Q: How does a nanobody grip a surface where hydrophobic side chains lie among lysines, glutamates and small polar groups? That is the problem at this site on the sulfur reduction protein DsrE.

The target sequence is: MKLAIILNTNDPETAWNALRLAHRAVQEKDTVSVFLLGNGVELEQIQSDQFKVQDMLKQYIEASGEILACGTCLKSRGMTEGSQSCPASNLDTLYKLIKKSDKVLTF

The starting nanobody is: QLQLVESGGGLVQAGGSLRLSCTASGSTRRMGWFRQGPGKEREFVAYILVDFDATYYADSVKGRFTISRDNAKNTLYLQMNSLKSEDTAVYYCAAVEKGAPVSDYVWGKGTRVTVSS

Predicted structure:
């Protein structure tokens, strides 16, 4: 299955659950892409003792999970372009991602 | 070991066109082009997410460059139109092997593009 997951929030529990599902899907051999919009582009900066977002992110990336960040959303927050692990992207790329996916989920 | 072989570089006048090619020896999940101009850091040009056929371009090349892929030949292309002197650089093919971590890029040796005014 080709699965696209859109993350719009920096809420630790929401981000953690989105990543747990994404990781589970990769383990099932699904083709998964996580796309960060809005506050979701802050994913690599989320700190929470209760919800181990960074641990889950590491596991997803190590399992060959794909993550992309909206470049416009990064720029509007004064952030540099995305990281090597989470490169910048845009809405044109997101649209093609959605068009080619079997399922699209938003968190 | 994933191998990347670039070709298609050369000398071209401003306003002209070139097409770069990159053949991969194995399955990839992401392929792209980077470039390094004289005295500059390597910069992103374009990528394609192979399984989604989803493309992304740096602002400096958007509308002028087109990235595409031939699955049967396992070959990535960069069609460069309306070339400018600031496009002069060594162009590197880069890819992430299928199953590898997203940060584990493999790089080609590069192909030189010179745009004369």
């Amino acid at each position: 299955m080709k699965l696209a997951i859109i993350l719009n929030t920096n809420d630790p529990e929401t981000a953690w659950n989105a990543l747990r599902l994404a990781h589970r899907a990769v383990q099932e051999k699904d083709t998964v892409s996580v796309f960060l919009l809005g506050n979701g582009v802050e994913l690599e900066q989320i700190q929470s003792d209760q919800f181990k977002v960074q641990d889950m992110l590491k596991q997803y990336i190590e399992a060959s999970g794909e993550i992309l960040a909206c470049g416009t959303c990064l720029k509007s927050r004064g952030m540099t372009e995305g990281s090597q692990s989470c490169p910048a992207s845009n809405l044109d790329t997101l649209y093609k991602l959605i068009k080619k996916s079997d399922k699209v989920l938003t968190f | 070991q994933l191998q990347l072989v670039e070709s298609g570089g050369g000398l071209v006048q401003a306003g002209g066109s070139l097409r770069l090619s990159c053949t991969a020896s194995g399955s990839t999940r992401r392929m792209g082009w980077f470039r390094q101009g004289p005295g500059k850091e390597r910069e992103f040009v374009a990528y394609i997410l192979v399984d989604f056929d989803a493309t992304y371009y740096a602002d400096s090349v958007k509308g002028r460059f087109t990235i595409s892929r031939d699955n049967a030949k396992n070959t990535l292309y960069l069609q460069m139109n309306s070339l400018k002197s600031e496009d002069t650089a060594v162009y590197y093919c880069a890819a992430v092997e299928k199953g590898a971590p997203v940060s584990d890029y493999v790089w080609g040796k590069g192909t030189r593009v010179t745009v004369s005014s």

A: It has to cover the nonpolar patches while giving buried polar groups a partner. All structures and binding outcomes here are predictions, with no measured affinities behind them. Numbering runs sequentially along each chain, not by an antibody scheme. Each variant is made from the best binder so far, the incumbent, and compared with it.

Q: What do R29→Y and P101→S do to the starting binder?

A: Predicted affinity is higher, making this the incumbent. Y29 gives up arginine's salt bridge to target E66 and hydrogen bond to target S64, while the new serine, like proline, only grazes the surface. Binder V102 and S103 gain packing on target G65 and S85. The loop may settle better without proline, but neither substitution is isolated.

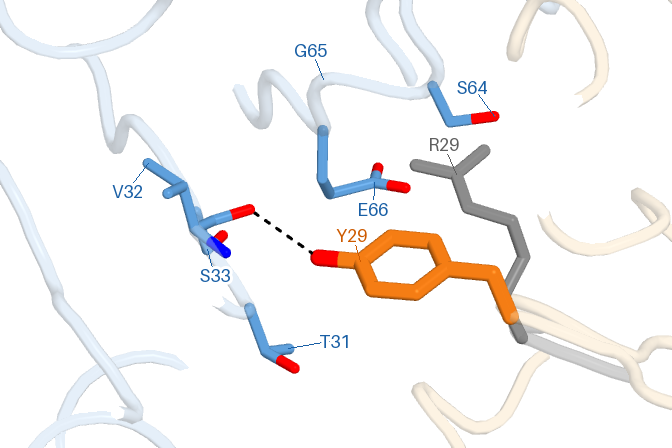
R29→Y near target S64 and E66, with the old side chain gray, the new one orange and target residues blue. In every panel, a dashed line is a polar contact in that particular model; the description keeps to bonds found in a majority of the models.

Q: What about S101→G with S103→N?

A: This variant is far less likely to bind, by the model. N103 hydrogen-bonds to target S85, but G101 has no steady partner, binder R30 loses target Q84 and P87, and binder Y47 leaves target L68.

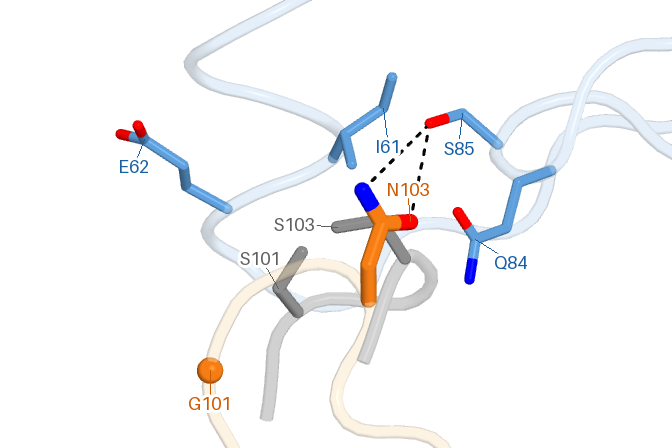
S103→N and S101→G beside target I61, E62, Q84 and S85.

Q: And L49→I with S103→I?

A: Predicted affinity is about the same, so the incumbent stays. I103 adds packing and a backbone hydrogen bond at target Q84, whereas I49 loosens against target E66 and binder R30 loses target Q84 and P87. Gains and losses may cancel.

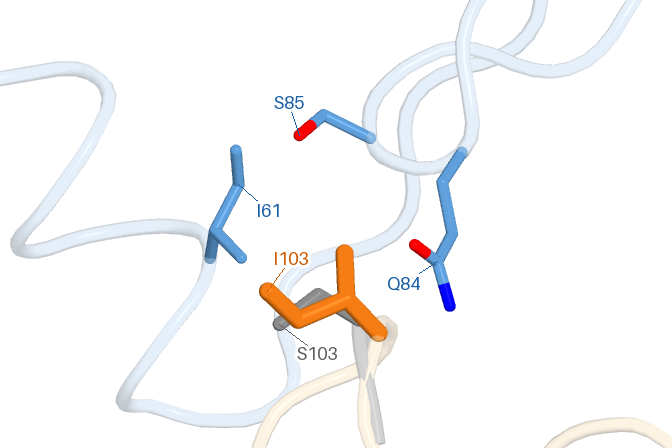
S103→I beside target I61, Q84 and S85.

Q: Suppose L49→I comes with D51→G?

A: The model sees little change, and neither is kept. I49 rests against target E66 and L68. G51 gives up packing on target T31 but retains the hydrogen bond to target K2, which uses the binder's backbone and needs no side chain.

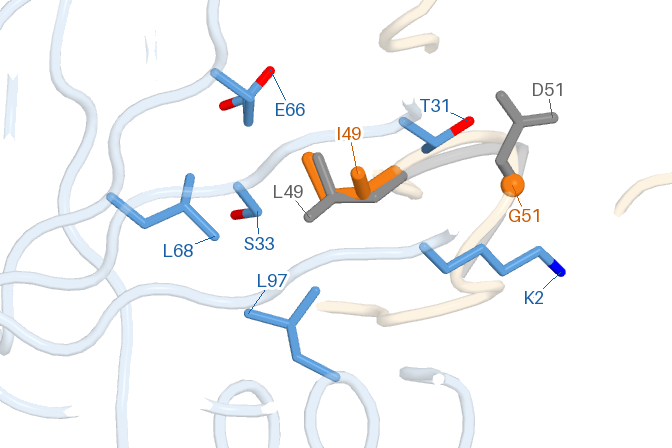
L49→I and D51→G with target K2, T31, E66 and L68.

Q: How does D104→Y fare?

A: It is more likely to bind, by the model, and becomes the incumbent. Aspartate has no steady contact, tyrosine only brushes target Q84, and binder Y47 loses target L68, so the contacts do not explain the gain. Removing a negative charge near the interface may help.

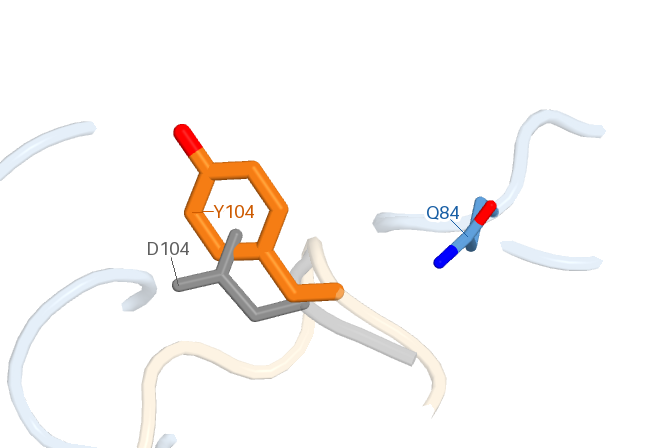
D104→Y beside target Q84.

Q: What happens with D53→E and E97→T?

A: Predicted affinity is lower. The longer E53 reaches target K100 for a salt bridge, and T97 remains marginal at target S64. However, binder V102 and S103 lose backbone hydrogen bonds to target I61 and Q84, which may outweigh the new charge pair.

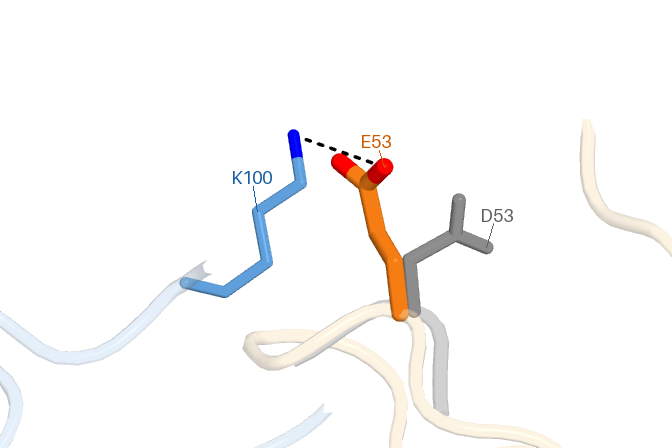
D53→E beside target K100.

Q: And Y47→Q with V102→S?

A: Binding is far less likely, by the model, and no reliable complex emerges. In the incumbent, Y47 lies on target P87 and hydrogen-bonds to target A88 and S89, while V102 covers target I61, S64, G65 and S85. Smaller polar replacements plausibly sacrifice that packing, though either could be responsible.

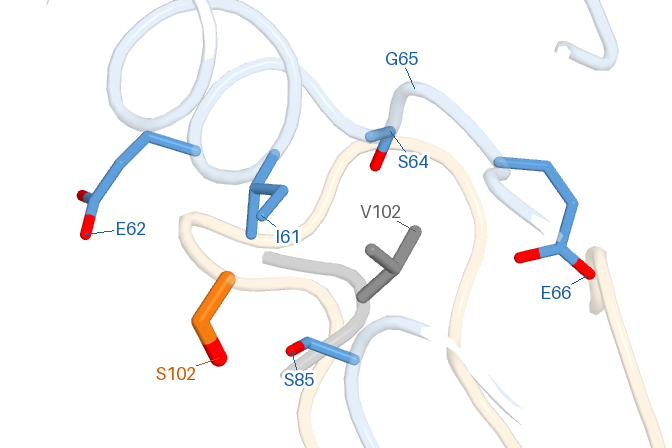
V102→S laid onto the earlier design's pose, near target I61, S64, G65 and S85.

Q: What does S103→G do alone?

A: Predicted affinity is much lower. The backbone hydrogen bond to target Q84 disappears, and neighboring binder V102 loses its hold on target I61. Glycine could make the same backbone bond, so its flexibility probably changes how the loop sits.

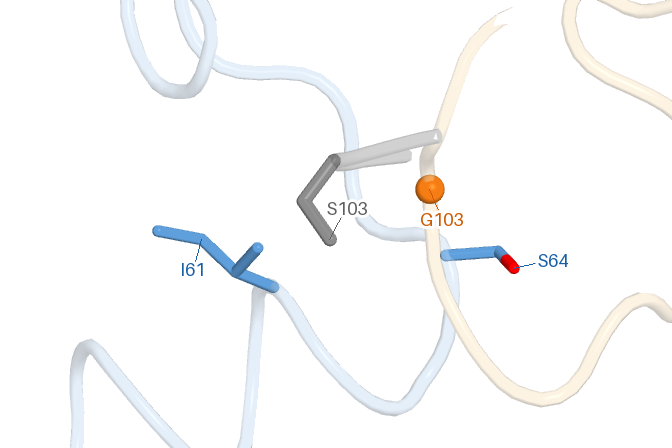
S103→G near target I61 and S64, with the old binder laid onto the new pose.

Q: How about T55→Q with K98→S?

A: The pair is far less likely to bind, by the model. T55 hydrogen-bonds to target K96 and, through its backbone, target T93; Q55 merely skims them, perhaps being too long for that geometry. S98 also loses lysine's faint contact with target S64.

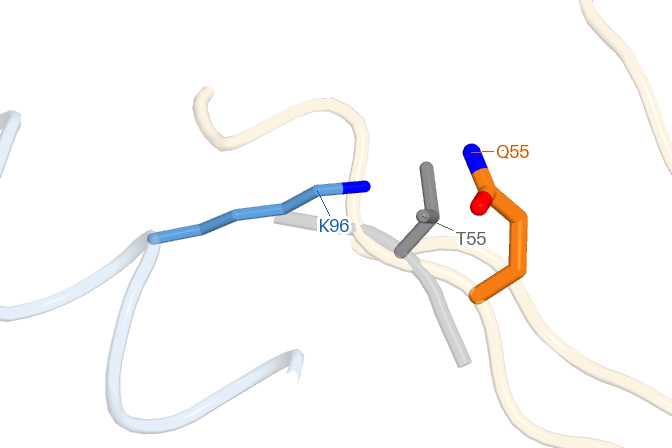
T55→Q beside target K96.

Q: What comes of F52→T?

A: Predicted affinity is far lower, with no dependable placement of the binder. F52 spans target K2, T31, S33, L97 and K100. Threonine is probably too small to replace a ring that can lie against leucine and the carbon stems of lysines.

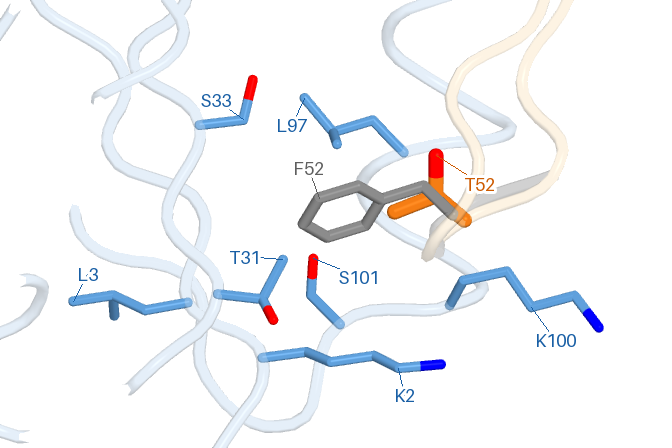
F52→T laid onto the earlier design's pose, among target K2, T31, S33, L97 and K100.

Q: And E97→T with Y105→T?

A: By the model, binding is much less likely. T105 loses tyrosine's packing on target Q84, T97 makes no lasting contact, and binder R30 and Y47 both come off target P87. The ring may support this side of the interface, but its removal is not isolated.

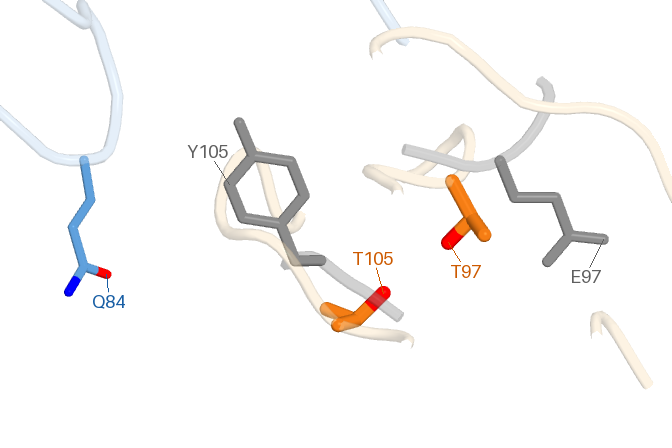
Y105→T and E97→T, shown with target Q84.

Q: What about F52→N with S101→Y?

A: Predicted affinity is far lower, and the binder's position is too uncertain to assign contacts. Losing the ring at 52 could suffice, as the threonine variant suggests. Tyrosine's effect where serine meets target E62 cannot be separated.

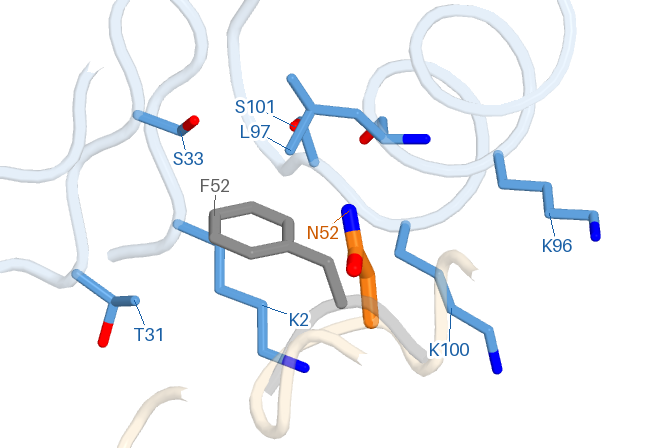
F52→N laid onto the earlier design's pose, among target T31, S33, L97 and K100.

Q: How do G99→N and S101→W fare?

A: The variant is much less likely to bind, by the model, and yields no trustworthy structure. In the incumbent, the glycine backbone hydrogen-bonds to target S64 and the serine sits against target E62. Tryptophan may crowd that close approach, though asparagine could contribute.

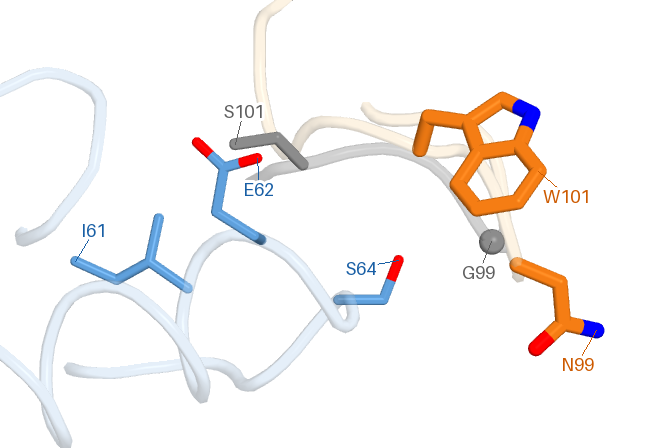
S101→W and G99→N laid onto the earlier design's pose, near target I61, E62 and S64.

Q: And Y29→R with V102→T?

A: Predicted affinity is higher, and both substitutions carry forward. Tyrosine simply leans on target S64; the restored arginine hydrogen-bonds to its backbone and side chain and forms a salt bridge with target E66. T102 loses valine's contacts, including the backbone bond to target I61. Arginine's bonds may compensate, but the credit cannot be divided.

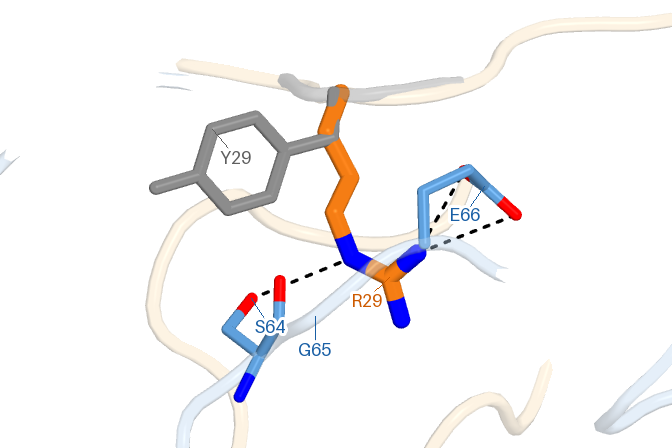
Y29→R beside target S64, G65 and E66.

Q: What do A54→W and S103→L do?

A: They make binding far less likely, by the model, leaving no credible bound arrangement. In the incumbent, A54 touches target K96, and S103 engages target Q84 and S85. Crowding is possible, although isoleucine at 103 is tolerated in an earlier pair, so size there is not a sufficient explanation.

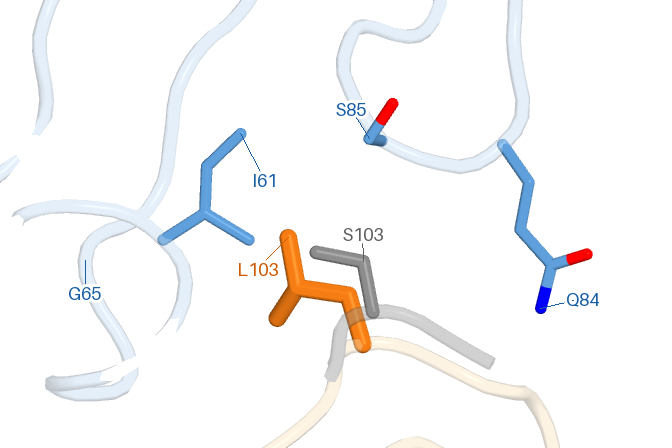
S103→L laid onto the earlier design's pose, near target I61, G65, Q84 and S85.

Q: How about F52→W?

A: Predicted affinity is essentially unchanged, so phenylalanine stays. Tryptophan covers the same patch and adds a hydrogen bond to the target's S101, while binder R30, S103 and Y105 lose contacts with target Q84. The patch appears to accept either aromatic ring.

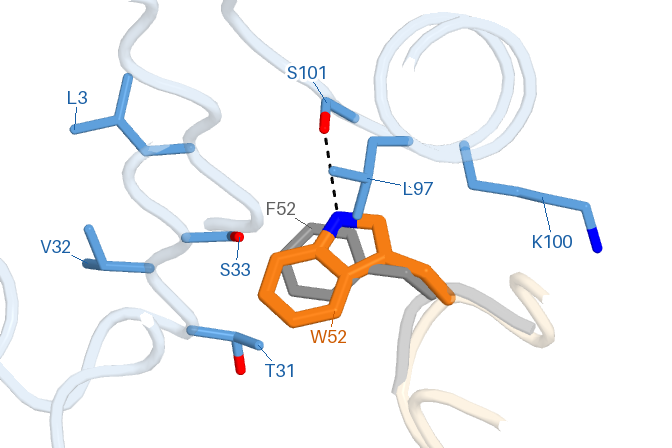
F52→W among target T31, V32, S33, L97, K100 and S101.

Q: And Y56→H?

A: Predicted affinity is lower. Histidine adds hydrogen bonds to target N90 and T93 but gives up tyrosine's packing on target A88. Binder R30 also loses target Q84, and binder F52 loses target K100. The new bonds may not repay the cost of displacing water and losing those contacts.

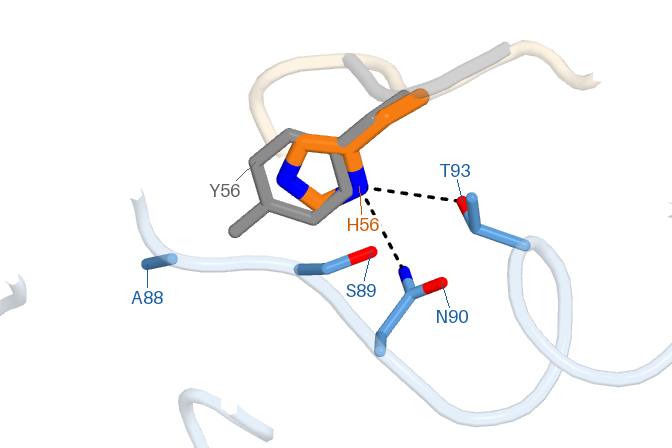
Y56→H beside target A88, S89, N90 and T93.

Q: What happens with S101→I and Y104→F?

A: This variant is far less likely to bind, by the model. F104 still lies on target Q84, but I101 loosens from target E62, and binder S103 loses target Q84 and S85. A branched side chain at 101 may displace the loop, though the missing hydroxyl at 104 could also matter.

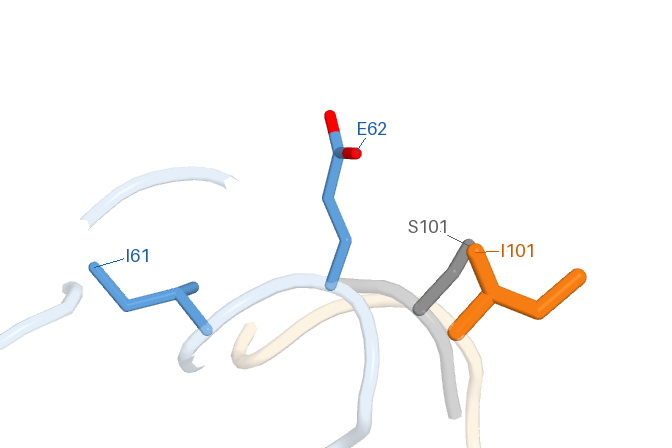
S101→I beside target I61 and E62.

Q: And G99→L with Y104→Q?

A: It is about as likely to bind, by the model, and the incumbent stays. L99 keeps the backbone hydrogen bond to target S64, and Q104 keeps the packing on target Q84, although binder R29 loses its bond to the target S64 side chain. Neither glycine nor tyrosine seems essential at these positions.

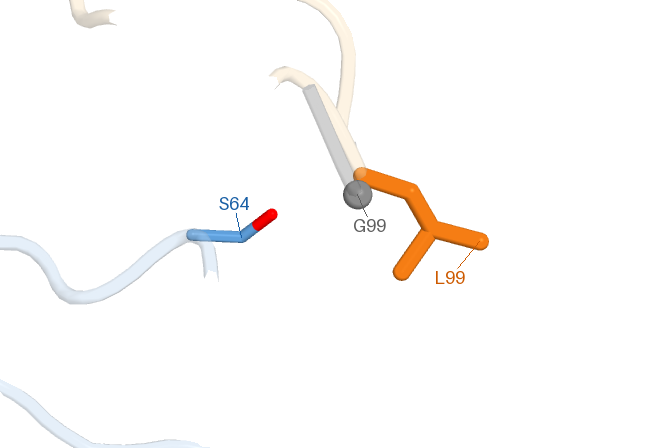
G99→L beside target S64.

Q: Which design is best overall?

A: The incumbent formed by Y29→R and V102→T, whose predicted affinity is far higher than the starting binder's and whose interface is confidently modelled. With arginine restored, its net substitutions are P101→S, V102→T and D104→Y.

Its sequence is: QLQLVESGGGLVQAGGSLRLSCTASGSTRRMGWFRQGPGKEREFVAYILVDFDATYYADSVKGRFTISRDNAKNTLYLQMNSLKSEDTAVYYCAAVEKGASTSYYVWGKGTRVTVSS

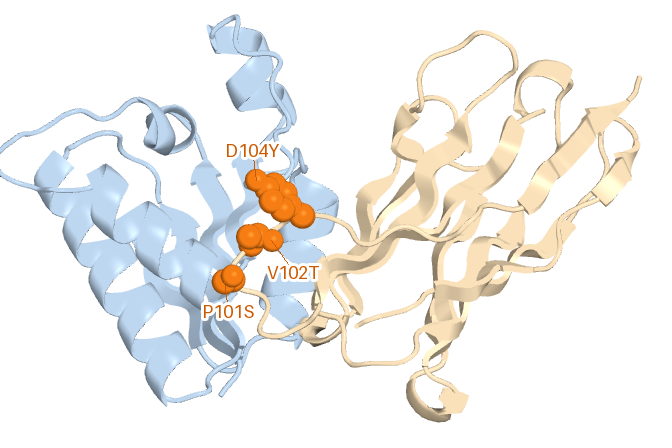
The whole final complex, with the target pale blue, the binder pale orange and side chains that differ from the start as orange spheres.

Q: What does this target want from a binder?

A: The predictions favor a large aromatic at binder 52, over target T31, S33, L97 and K100, and tyrosine over histidine at binder 56, against target A88 to N90. The best design also pairs binder R29 and R30 with target E66, Y47 with target A88 and S89, T55 with target T93 and K96, and Y105 with target Q84, though no variant isolates these.

In the binder loop facing target E62, S64 and Q84, the predictions favor serines at 101 and 103 and a neutral, hydrogen-bonding side chain at 104. They argue against small polar residues at 52, glycine at 103 and, less certainly, bulk at 101. An added hydrogen bond or salt bridge does not reliably raise predicted affinity when existing packing and backbone bonds are lost along with it.